# Interface edits in a minibinder against SoxX

## The starting design and its site

The starting design is a 65-residue minibinder of three helices, the first and third of which lie against a surface made mostly of loops. Its target is SoxX, a sulfur oxidation c-type cytochrome from Pseudomonadota. All structures and binding effects described here are computed, not measured.

Target sequence: MKFPCLSYSLSCGEIPVRKPVKKPLSGELSGNSEEGRNIAFTKTRGNCLACHRMKGGTQPGSRGPDLTSYGNLGRSDAETFALVYDMRWRSPDTLMPPMGTNEILTEQEIRDVVAFLQSSK

Starting binder sequence: GPSEEELYRRYVTAMRKWNNGAISAEEAVEIFRELARLSKDPRLAEAALAWALIFYRVLQRRAAQ

The predicted pose of the binder on its target:
Amino acid sequence: MKFPCLSYSLSCGEIPVRKPVKKPLSGELSGNSEEGRNIAFTKTRGNCLACHRMKGGTQPGSRGPDLTSYGNLGRSDAETFALVYDMRWRSPDTLMPPMGTNEILTEQEIRDVVAFLQSSK
Amino acid sequence: GPSEEELYRRYVTAMRKWNNGAISAEEAVEIFRELARLSKDPRLAEAALAWALIFYRVLQRRAAQ
């Protein structure tokens, strides 16, 4: 296994560019809203409160959009899933990490977060 | 040392590079750990440390493959 070059002061030869992904939602959402809430509020999992106000979230940041009433927006599960999976296809300069594409969350964990967002009214 | 404004600029730059694959998980861990150590703003420091831990877990998962 070849490890990438790592250092504040060092350059690596070639740094991969990962292209935006619009991930399709296959089948029914099948997300668990309570688990999605736990993921979103856990700093070492979703860390969503670092930037988002969310329903029931304590001490949120505000640099990202307020998601407290997300379920009232009328967005589909498929669109919401794709946005959490990789916001870059919608907003190329986003500071929101591609939670799916960059492997921060699994597909099922993202389905759970989507269920939480859709239930947040 | 660097100002809180400069530390935030480093945070933004590093996050954009991570998002686009321009830095490795190892490099991201080091950058965000350093930001957490240097910042006197608890919100930035806590966010940076959380991201460093997340990126470390990504590194660990990739190494296990």

On binder helix 1, Tyr8 rests against target Arg63, while Val12, Met15 and Arg16 gather around target Leu95. At the end of that helix, Trp18, Asn19 and Asn20 form hydrogen bonds with target Arg18, Arg88, Thr94 and Asn102. On helix 3, Trp51 meets target Pro97, and Ile54 sits among target Lys43, Thr44, Asn47 and Ile104. Binder Glu46 and Arg62 form salt bridges with target Lys43 and Glu103, respectively.

Each trial applies script-chosen edits to the template, meaning the best binder so far, and is compared with it.

## The end of helix 1 and the outer part of helix 3

Trial 1 introduces Gly21→Val. Computationally, this binder compares unfavorably with the template. Gly21, in the loop after helix 1, only grazes target Pro16 and Arg18. Valine lies against target Ile15 and Arg18, but the binder shifts and its Asn20 loses the backbone-to-backbone hydrogen bond with Arg18. The added packing probably comes at the expense of a geometry that glycine allows.

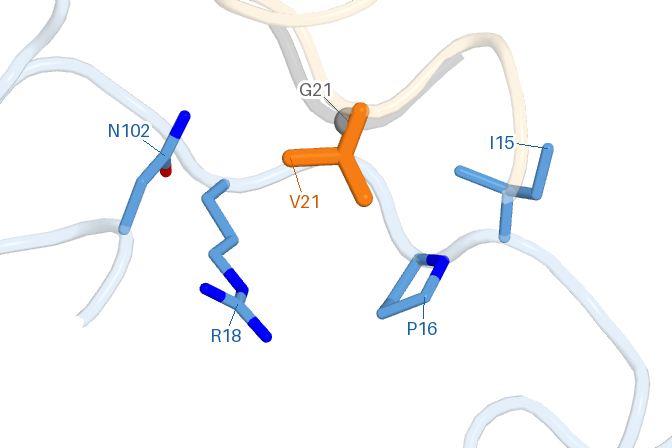
Gly21→Val beside target Ile15, Pro16, Arg18 and Asn102, with the old residue in gray, the new one in orange and target residues in blue. In every panel, a dashed line is a polar contact in that particular model; the description keeps to bonds found in a majority of the models.

In trial 2, Arg57→Trp/Val58→Leu is predicted to be an affinity-reducing change. On helix 3, tryptophan retains the contact that arginine makes with target Thr44. Leucine gives up valine's packing against target Ile104 and merely brushes Asn102 and Glu103 as the binder moves. The extra bulk may fit poorly, although neither edit can be blamed individually.

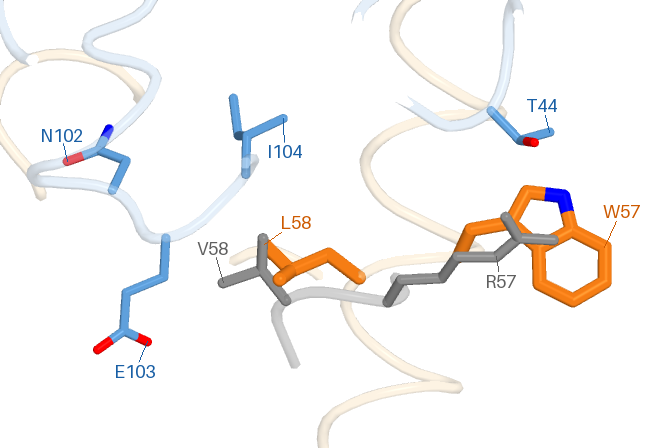
Arg57→Trp/Val58→Leu with target Thr44, Asn102, Glu103 and Ile104.

Owing to Asn19→Ser/Asn20→Glu in trial 3, the modelled complex weakens greatly. In the template, Asn19 hydrogen-bonds to the backbone of target Thr94 and leans on Pro98, and both asparagines bond to target Arg88. The variant cannot be placed reliably on the target, so its contacts are unknown. Shortening one side chain while lengthening and charging its neighbor plausibly disrupts this network.

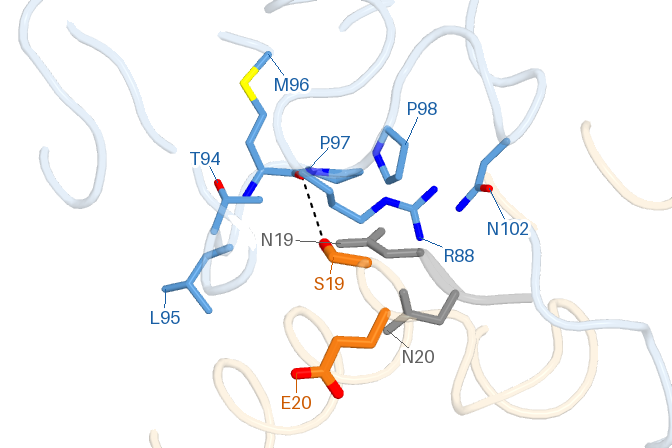
Asn19→Ser/Asn20→Glu near target Arg88, Thr94 through Pro98, and Asn102.

With Asn20→Asp/Glu26→Lys in place in trial 4, predicted binding falls. Again no dependable arrangement emerges. Aspartate might seem a good partner for target Arg88, but it lacks asparagine's side-chain hydrogen-bond donor. Binder Glu26, on helix 2, has no stable target contact, which makes position 20 the likelier cause without excluding an indirect effect of the lysine. The starting design remains the template.

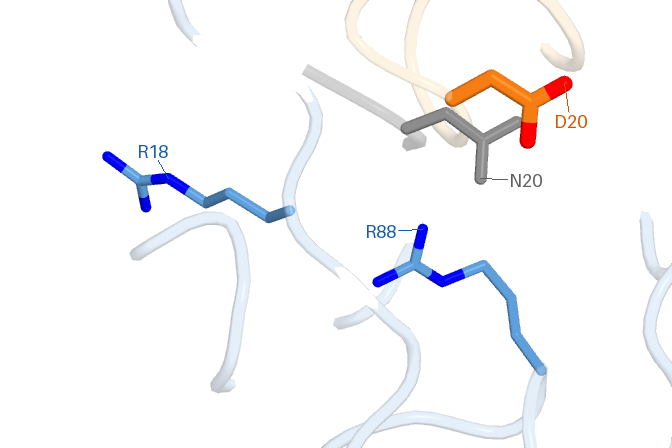
Asn20→Asp with target Arg18 and Arg88.

## Helix 1 along the target's Leu95 loop

In trial 5, the Val12→Gln/Ala50→Gly variant is expected to gain affinity, and it becomes the template. Glutamine lies against target Leu95 as valine does, and binder position 50 stays in marginal contact with target Lys43 and Asn47. The differences appear elsewhere: the backbone of binder Asn19 gains a hydrogen bond to target Asn102, and binder Trp51 reaches target Met99. The helices may settle more snugly, but the contribution of each edit is unresolved.

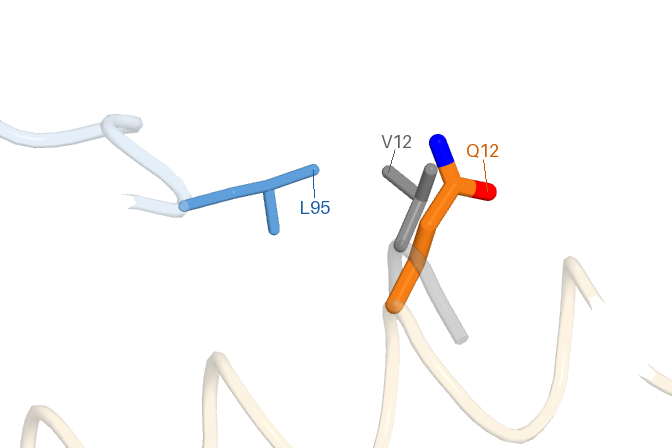
Val12→Gln beside target Leu95.

The Gln12→Glu/Trp18→Phe mutant of trial 6 should, by prediction, bind far less avidly than the template. Glutamate still touches target Leu95. Phenylalanine stays against target Asn102 but lacks the backbone hydrogen bond that Trp18 makes to it. Binder Trp51 also loses target Met99, while binder Asn19 gains a bond to the backbone of target Met96. Either the new charge or the smaller ring could be responsible.

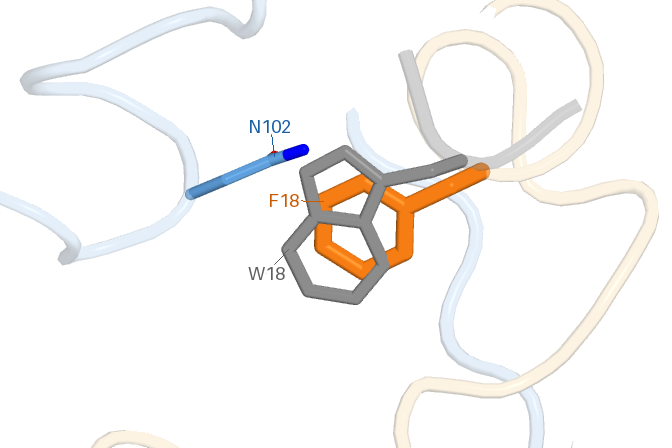
Trp18→Phe beside target Asn102, with the old binder superposed on the new pose.

Trial 7 makes Trp18→Phe alone, and its computed binding compares very unfavorably with the template's. The ring still meets target Asn102, but binder Asn19 loses its backbone bond to that residue. A new backbone bond from Phe18 to target Arg18 and packing between binder Glu46 and target Lys43 do not compensate. This edit is thus sufficient for a large loss, perhaps because the larger indole helps seat the end of the helix.

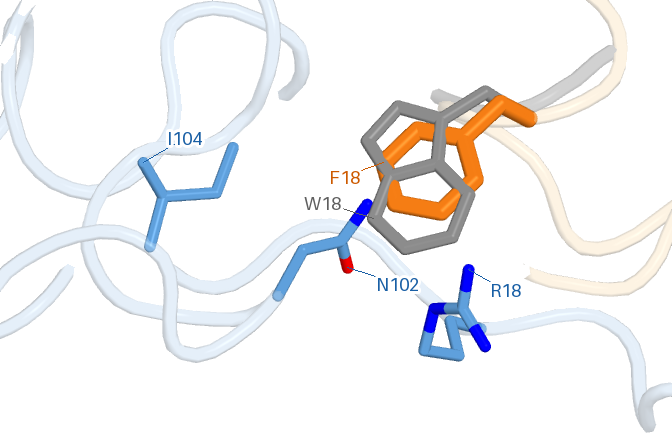
Trp18→Phe with target Arg18, Asn102 and Ile104, the old binder overlaid on the new pose.

In trial 8, Met15→Phe is modelled as a strongly affinity-reducing change. Methionine spans target Leu95 and Pro97, whereas phenylalanine retains only Pro97. The binder shifts, breaking the bonds from its Trp18 and Asn19 to target Asn102 and from its Asn20 to target Arg88, although Asn19 gains one to the backbone of target Met96. A rigid ring apparently cannot follow a surface that the flexible methionine fits.

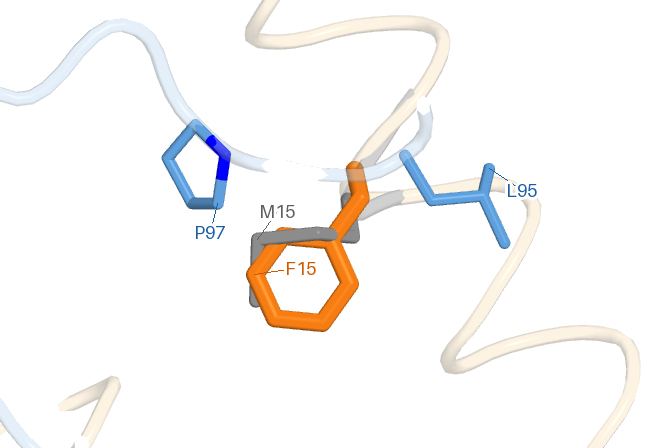
Met15→Phe with target Leu95 and Pro97, the old binder superposed on the new pose.

Owing to Asn19→His in trial 9, the complex is predicted to weaken sharply. Histidine keeps the backbone bonds to target Arg88 and Asn102 and spreads along Leu95 through Pro98, while binder Trp18 gains contact with target Ile104. The hydrogen bond to the backbone of target Thr94, however, disappears. A well-placed amide seems to be worth more here than broader packing.

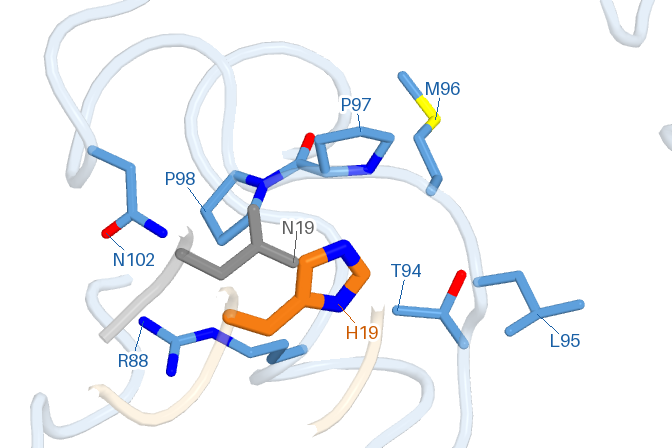
Asn19→His among target Arg88, Thr94 through Pro98, and Asn102.

## The surface around target Thr44, Asn102 and Ile104

With Val58→Ala in place in trial 10, computed binding falls steeply. Valine on helix 3 reaches target Ile104, but alanine makes no lasting contact, and the salt bridge from binder Arg62 to target Glu103 is lost as well. The branched side chain may help hold this end of the helix near the target.

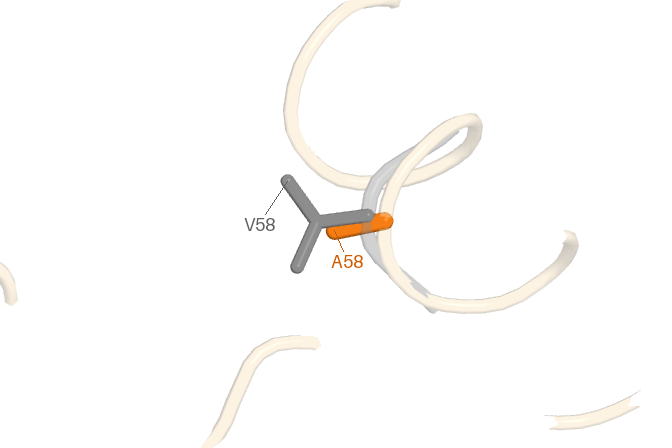
Val58→Ala, with the old binder overlaid on the new pose and no target residue near enough to draw.

In trial 11, the Ile54→Lys variant is expected to lose a great deal of affinity. Isoleucine nestles among target Lys43, Thr44, Arg45, Asn47 and Ile104, whereas the variant has no reliably defined position. Lysine probably suffers both from burying a charge and from approaching two basic target residues.

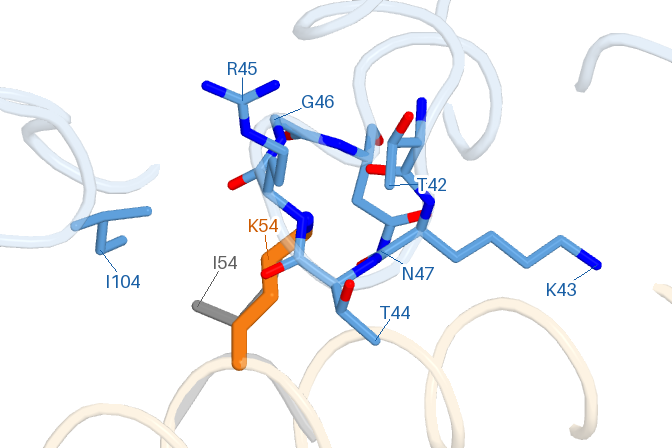
Ile54→Lys among target Thr42 through Asn47 and Ile104, with the variant superposed on the earlier design's pose.

The Arg57→Lys mutant of trial 12 is predicted to bind more avidly than the template, and the edit is carried forward. Both residues hydrogen-bond to the backbone of target Thr44, and elsewhere binder Ile54 loses its contact with target Asn47. Lysine preserves the charge and a donor group, but the contacts do not explain the gain.

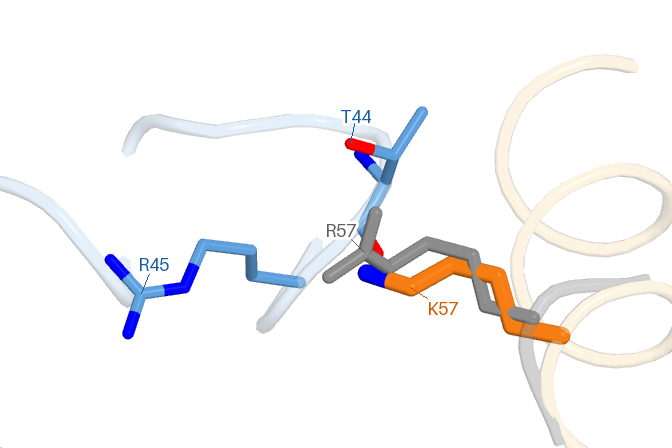
Arg57→Lys beside target Thr44 and Arg45.

Trial 13 applies Trp18→Phe to the new template. Computationally, this binder again compares very unfavorably. Position 18 keeps both its packing and its backbone bond with target Asn102, binder Ile54 regains target Asn47, and binder Trp51 loses target Met99. No one lost contact is shared by all the Phe18 variants, so the preference for tryptophan is clearer than its cause.

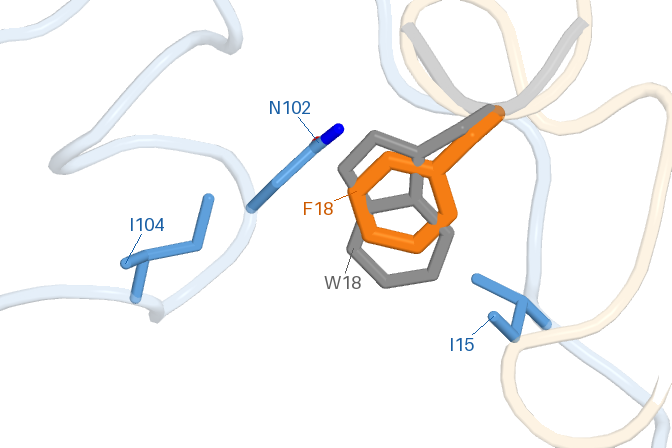
Trp18→Phe with target Ile15, Asn102 and Ile104, the old binder overlaid on the new pose.

In trial 14, Arg16→Met/Ile54→Ser is predicted to be a severely affinity-reducing change. In the template, Arg16 lies against target Leu95, and Ile54 bridges the target's Thr44 loop and Ile104. The variant yields no trustworthy pose. Together with the lysine result, this suggests that position 54 needs hydrophobic bulk, though the methionine may contribute to the loss.

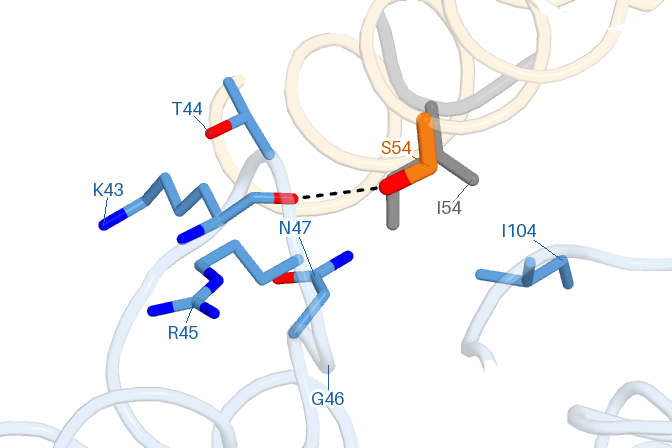
Ile54→Ser with target Lys43 through Asn47 and Ile104.

## The target's Pro97 patch and the interface margins

With Trp51→Phe in place in trial 15, predicted binding stays about level, and the template is retained. Tryptophan touches target Asn47, Pro97 and Met99. Phenylalanine keeps only Pro97, and binder Ile54 loses target Arg45. An aromatic face against the proline ring therefore appears to supply most of what this position offers.

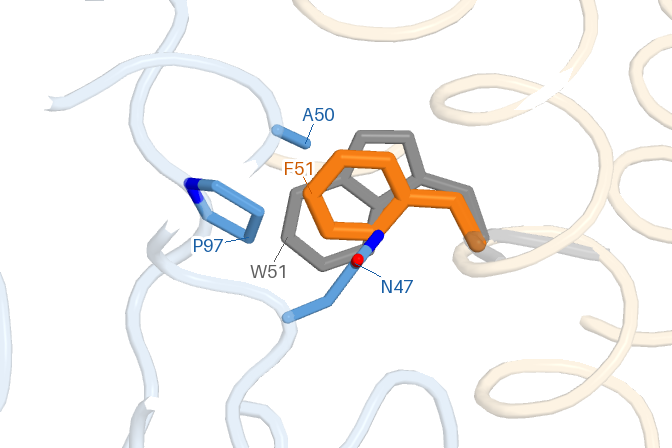
Trp51→Phe with target Asn47, Ala50 and Pro97, the old binder superposed on the new pose.

In trial 16, the Arg43→Glu variant is expected to gain affinity, and it becomes the template. Binder Arg43, near the start of helix 3, only skims target Pro60 and Gly61. Glutamate fits against target Gly61 and Arg63, accepts hydrogen bonds from the Ser62 side chain and the backbones of Ser62 and Arg63, and forms a salt bridge with Arg63. Binder Asp41 now pairs with that arginine too. Reversing the charge likely turns a mismatched margin into a polar anchor.

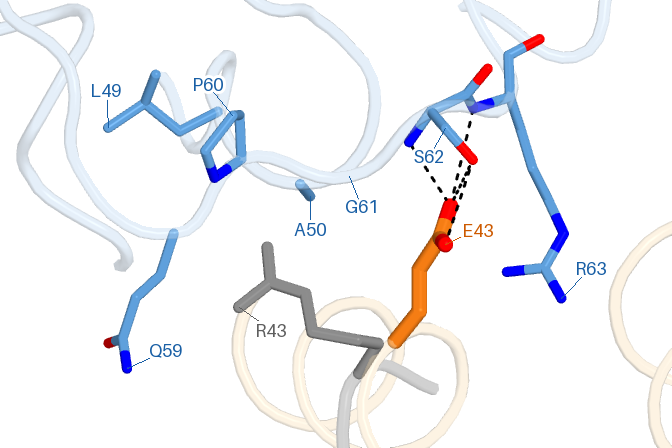
Arg43→Glu beside target Leu49, Ala50 and Gln59 through Arg63.

The Glu43→Asp mutant of trial 17 should, by computation, bind less avidly than the template. Aspartate carries the same charge but makes only glancing contact with target Arg63, without glutamate's hydrogen bonds or salt bridge. Being one methylene shorter, it probably cannot deliver its carboxylate to the loop.

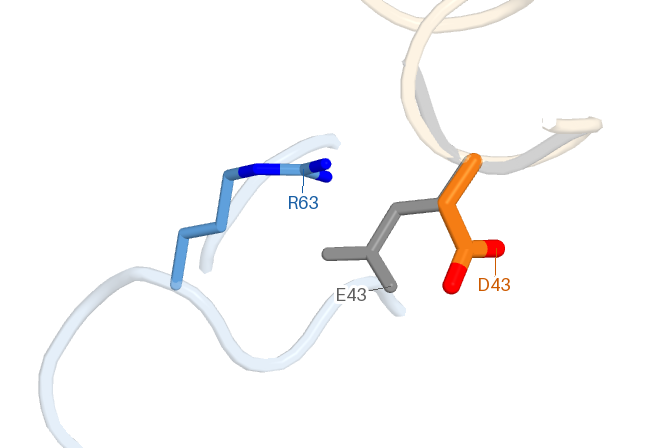
Glu43→Asp beside target Arg63, with the old binder overlaid on the new pose.

Owing to Trp51→Ser in trial 18, the modelled complex weakens greatly. Serine loses target Pro97 and Met99 and scarcely reaches Asn47. Binder Asn19 also loses its backbone bond to target Asn102, and binder Ile54 its packing against target Lys43. Since phenylalanine is tolerated, the likely problem is the absence of a large nonpolar ring.

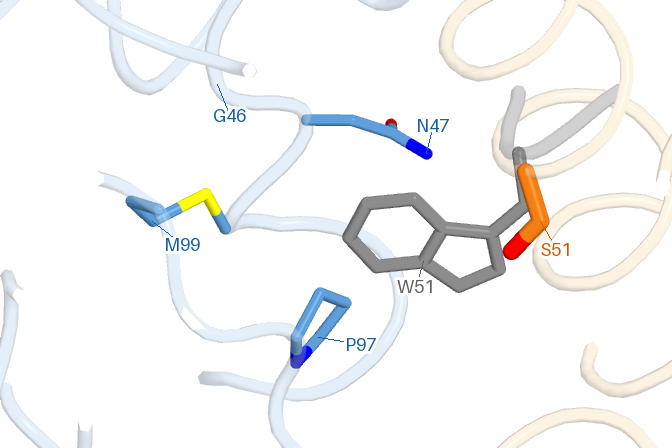
Trp51→Ser with target Gly46, Asn47, Pro97 and Met99.

Trial 19 introduces Gly21→Ile. Computationally, this binder compares unfavorably with the template, and the edit is dropped. Isoleucine turns a faint contact with target Arg18 into packing, so the contacts alone do not account for the loss. As with valine, a β-branched residue may strain the loop after helix 1.

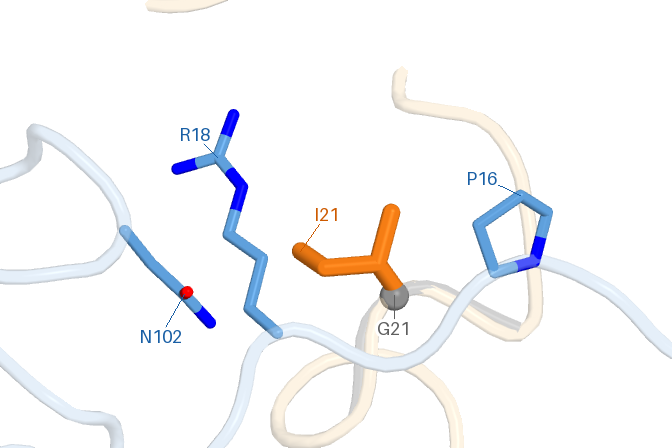
Gly21→Ile with target Pro16, Arg18 and Asn102, the old binder superposed on the new pose.

## The whole interface

The best design is that of trial 16, which carries Val12→Gln/Arg43→Glu/Ala50→Gly/Arg57→Lys. It is predicted to bind far better than the starting design, and its interface is modelled with confidence.

Final binder sequence: GPSEEELYRRYQTAMRKWNNGAISAEEAVEIFRELARLSKDPELAEAALGWALIFYKVLQRRAAQ

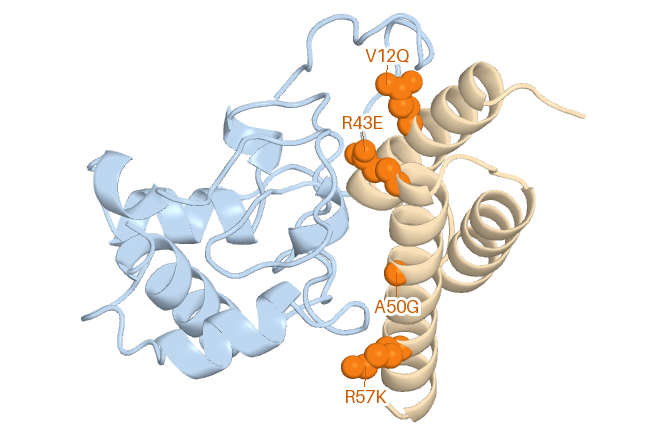
The whole final complex, with the target in pale blue, the binder in pale orange and side chains that differ from the start as orange spheres.

On binder helix 1, the predictions favor a flexible methionine at position 15 across target Leu95 and Pro97, tryptophan at 18 against target Asn102, and asparagine at 19 bonding to the backbone of target Thr94. Asparagine also seems preferred at 20, facing target Arg18 and Arg88, although that evidence comes from paired edits. Glycine suits the loop at 21.

On helix 3, they favor glutamate at 43, with both the charge and the reach for target Ser62 and Arg63, and an aromatic ring at 51 over target Pro97. They also favor a hydrophobic isoleucine at 54 and lysine over arginine at 57, both beside target Thr44. Valine is preferred to alanine at 58, even though it is not among the final design's steady contacts. Binder Gln12 and Gly50 are supported only as a pair.

The predictions disfavor phenylalanine at binder positions 15 and 18, histidine at 19, β-branched residues at 21, arginine or aspartate at 43, serine at 51, and charged or probably small polar residues at 54. Around the end of helix 1 in particular, they favor preserving the hydrogen bonds to the target's loops over adding contact surface.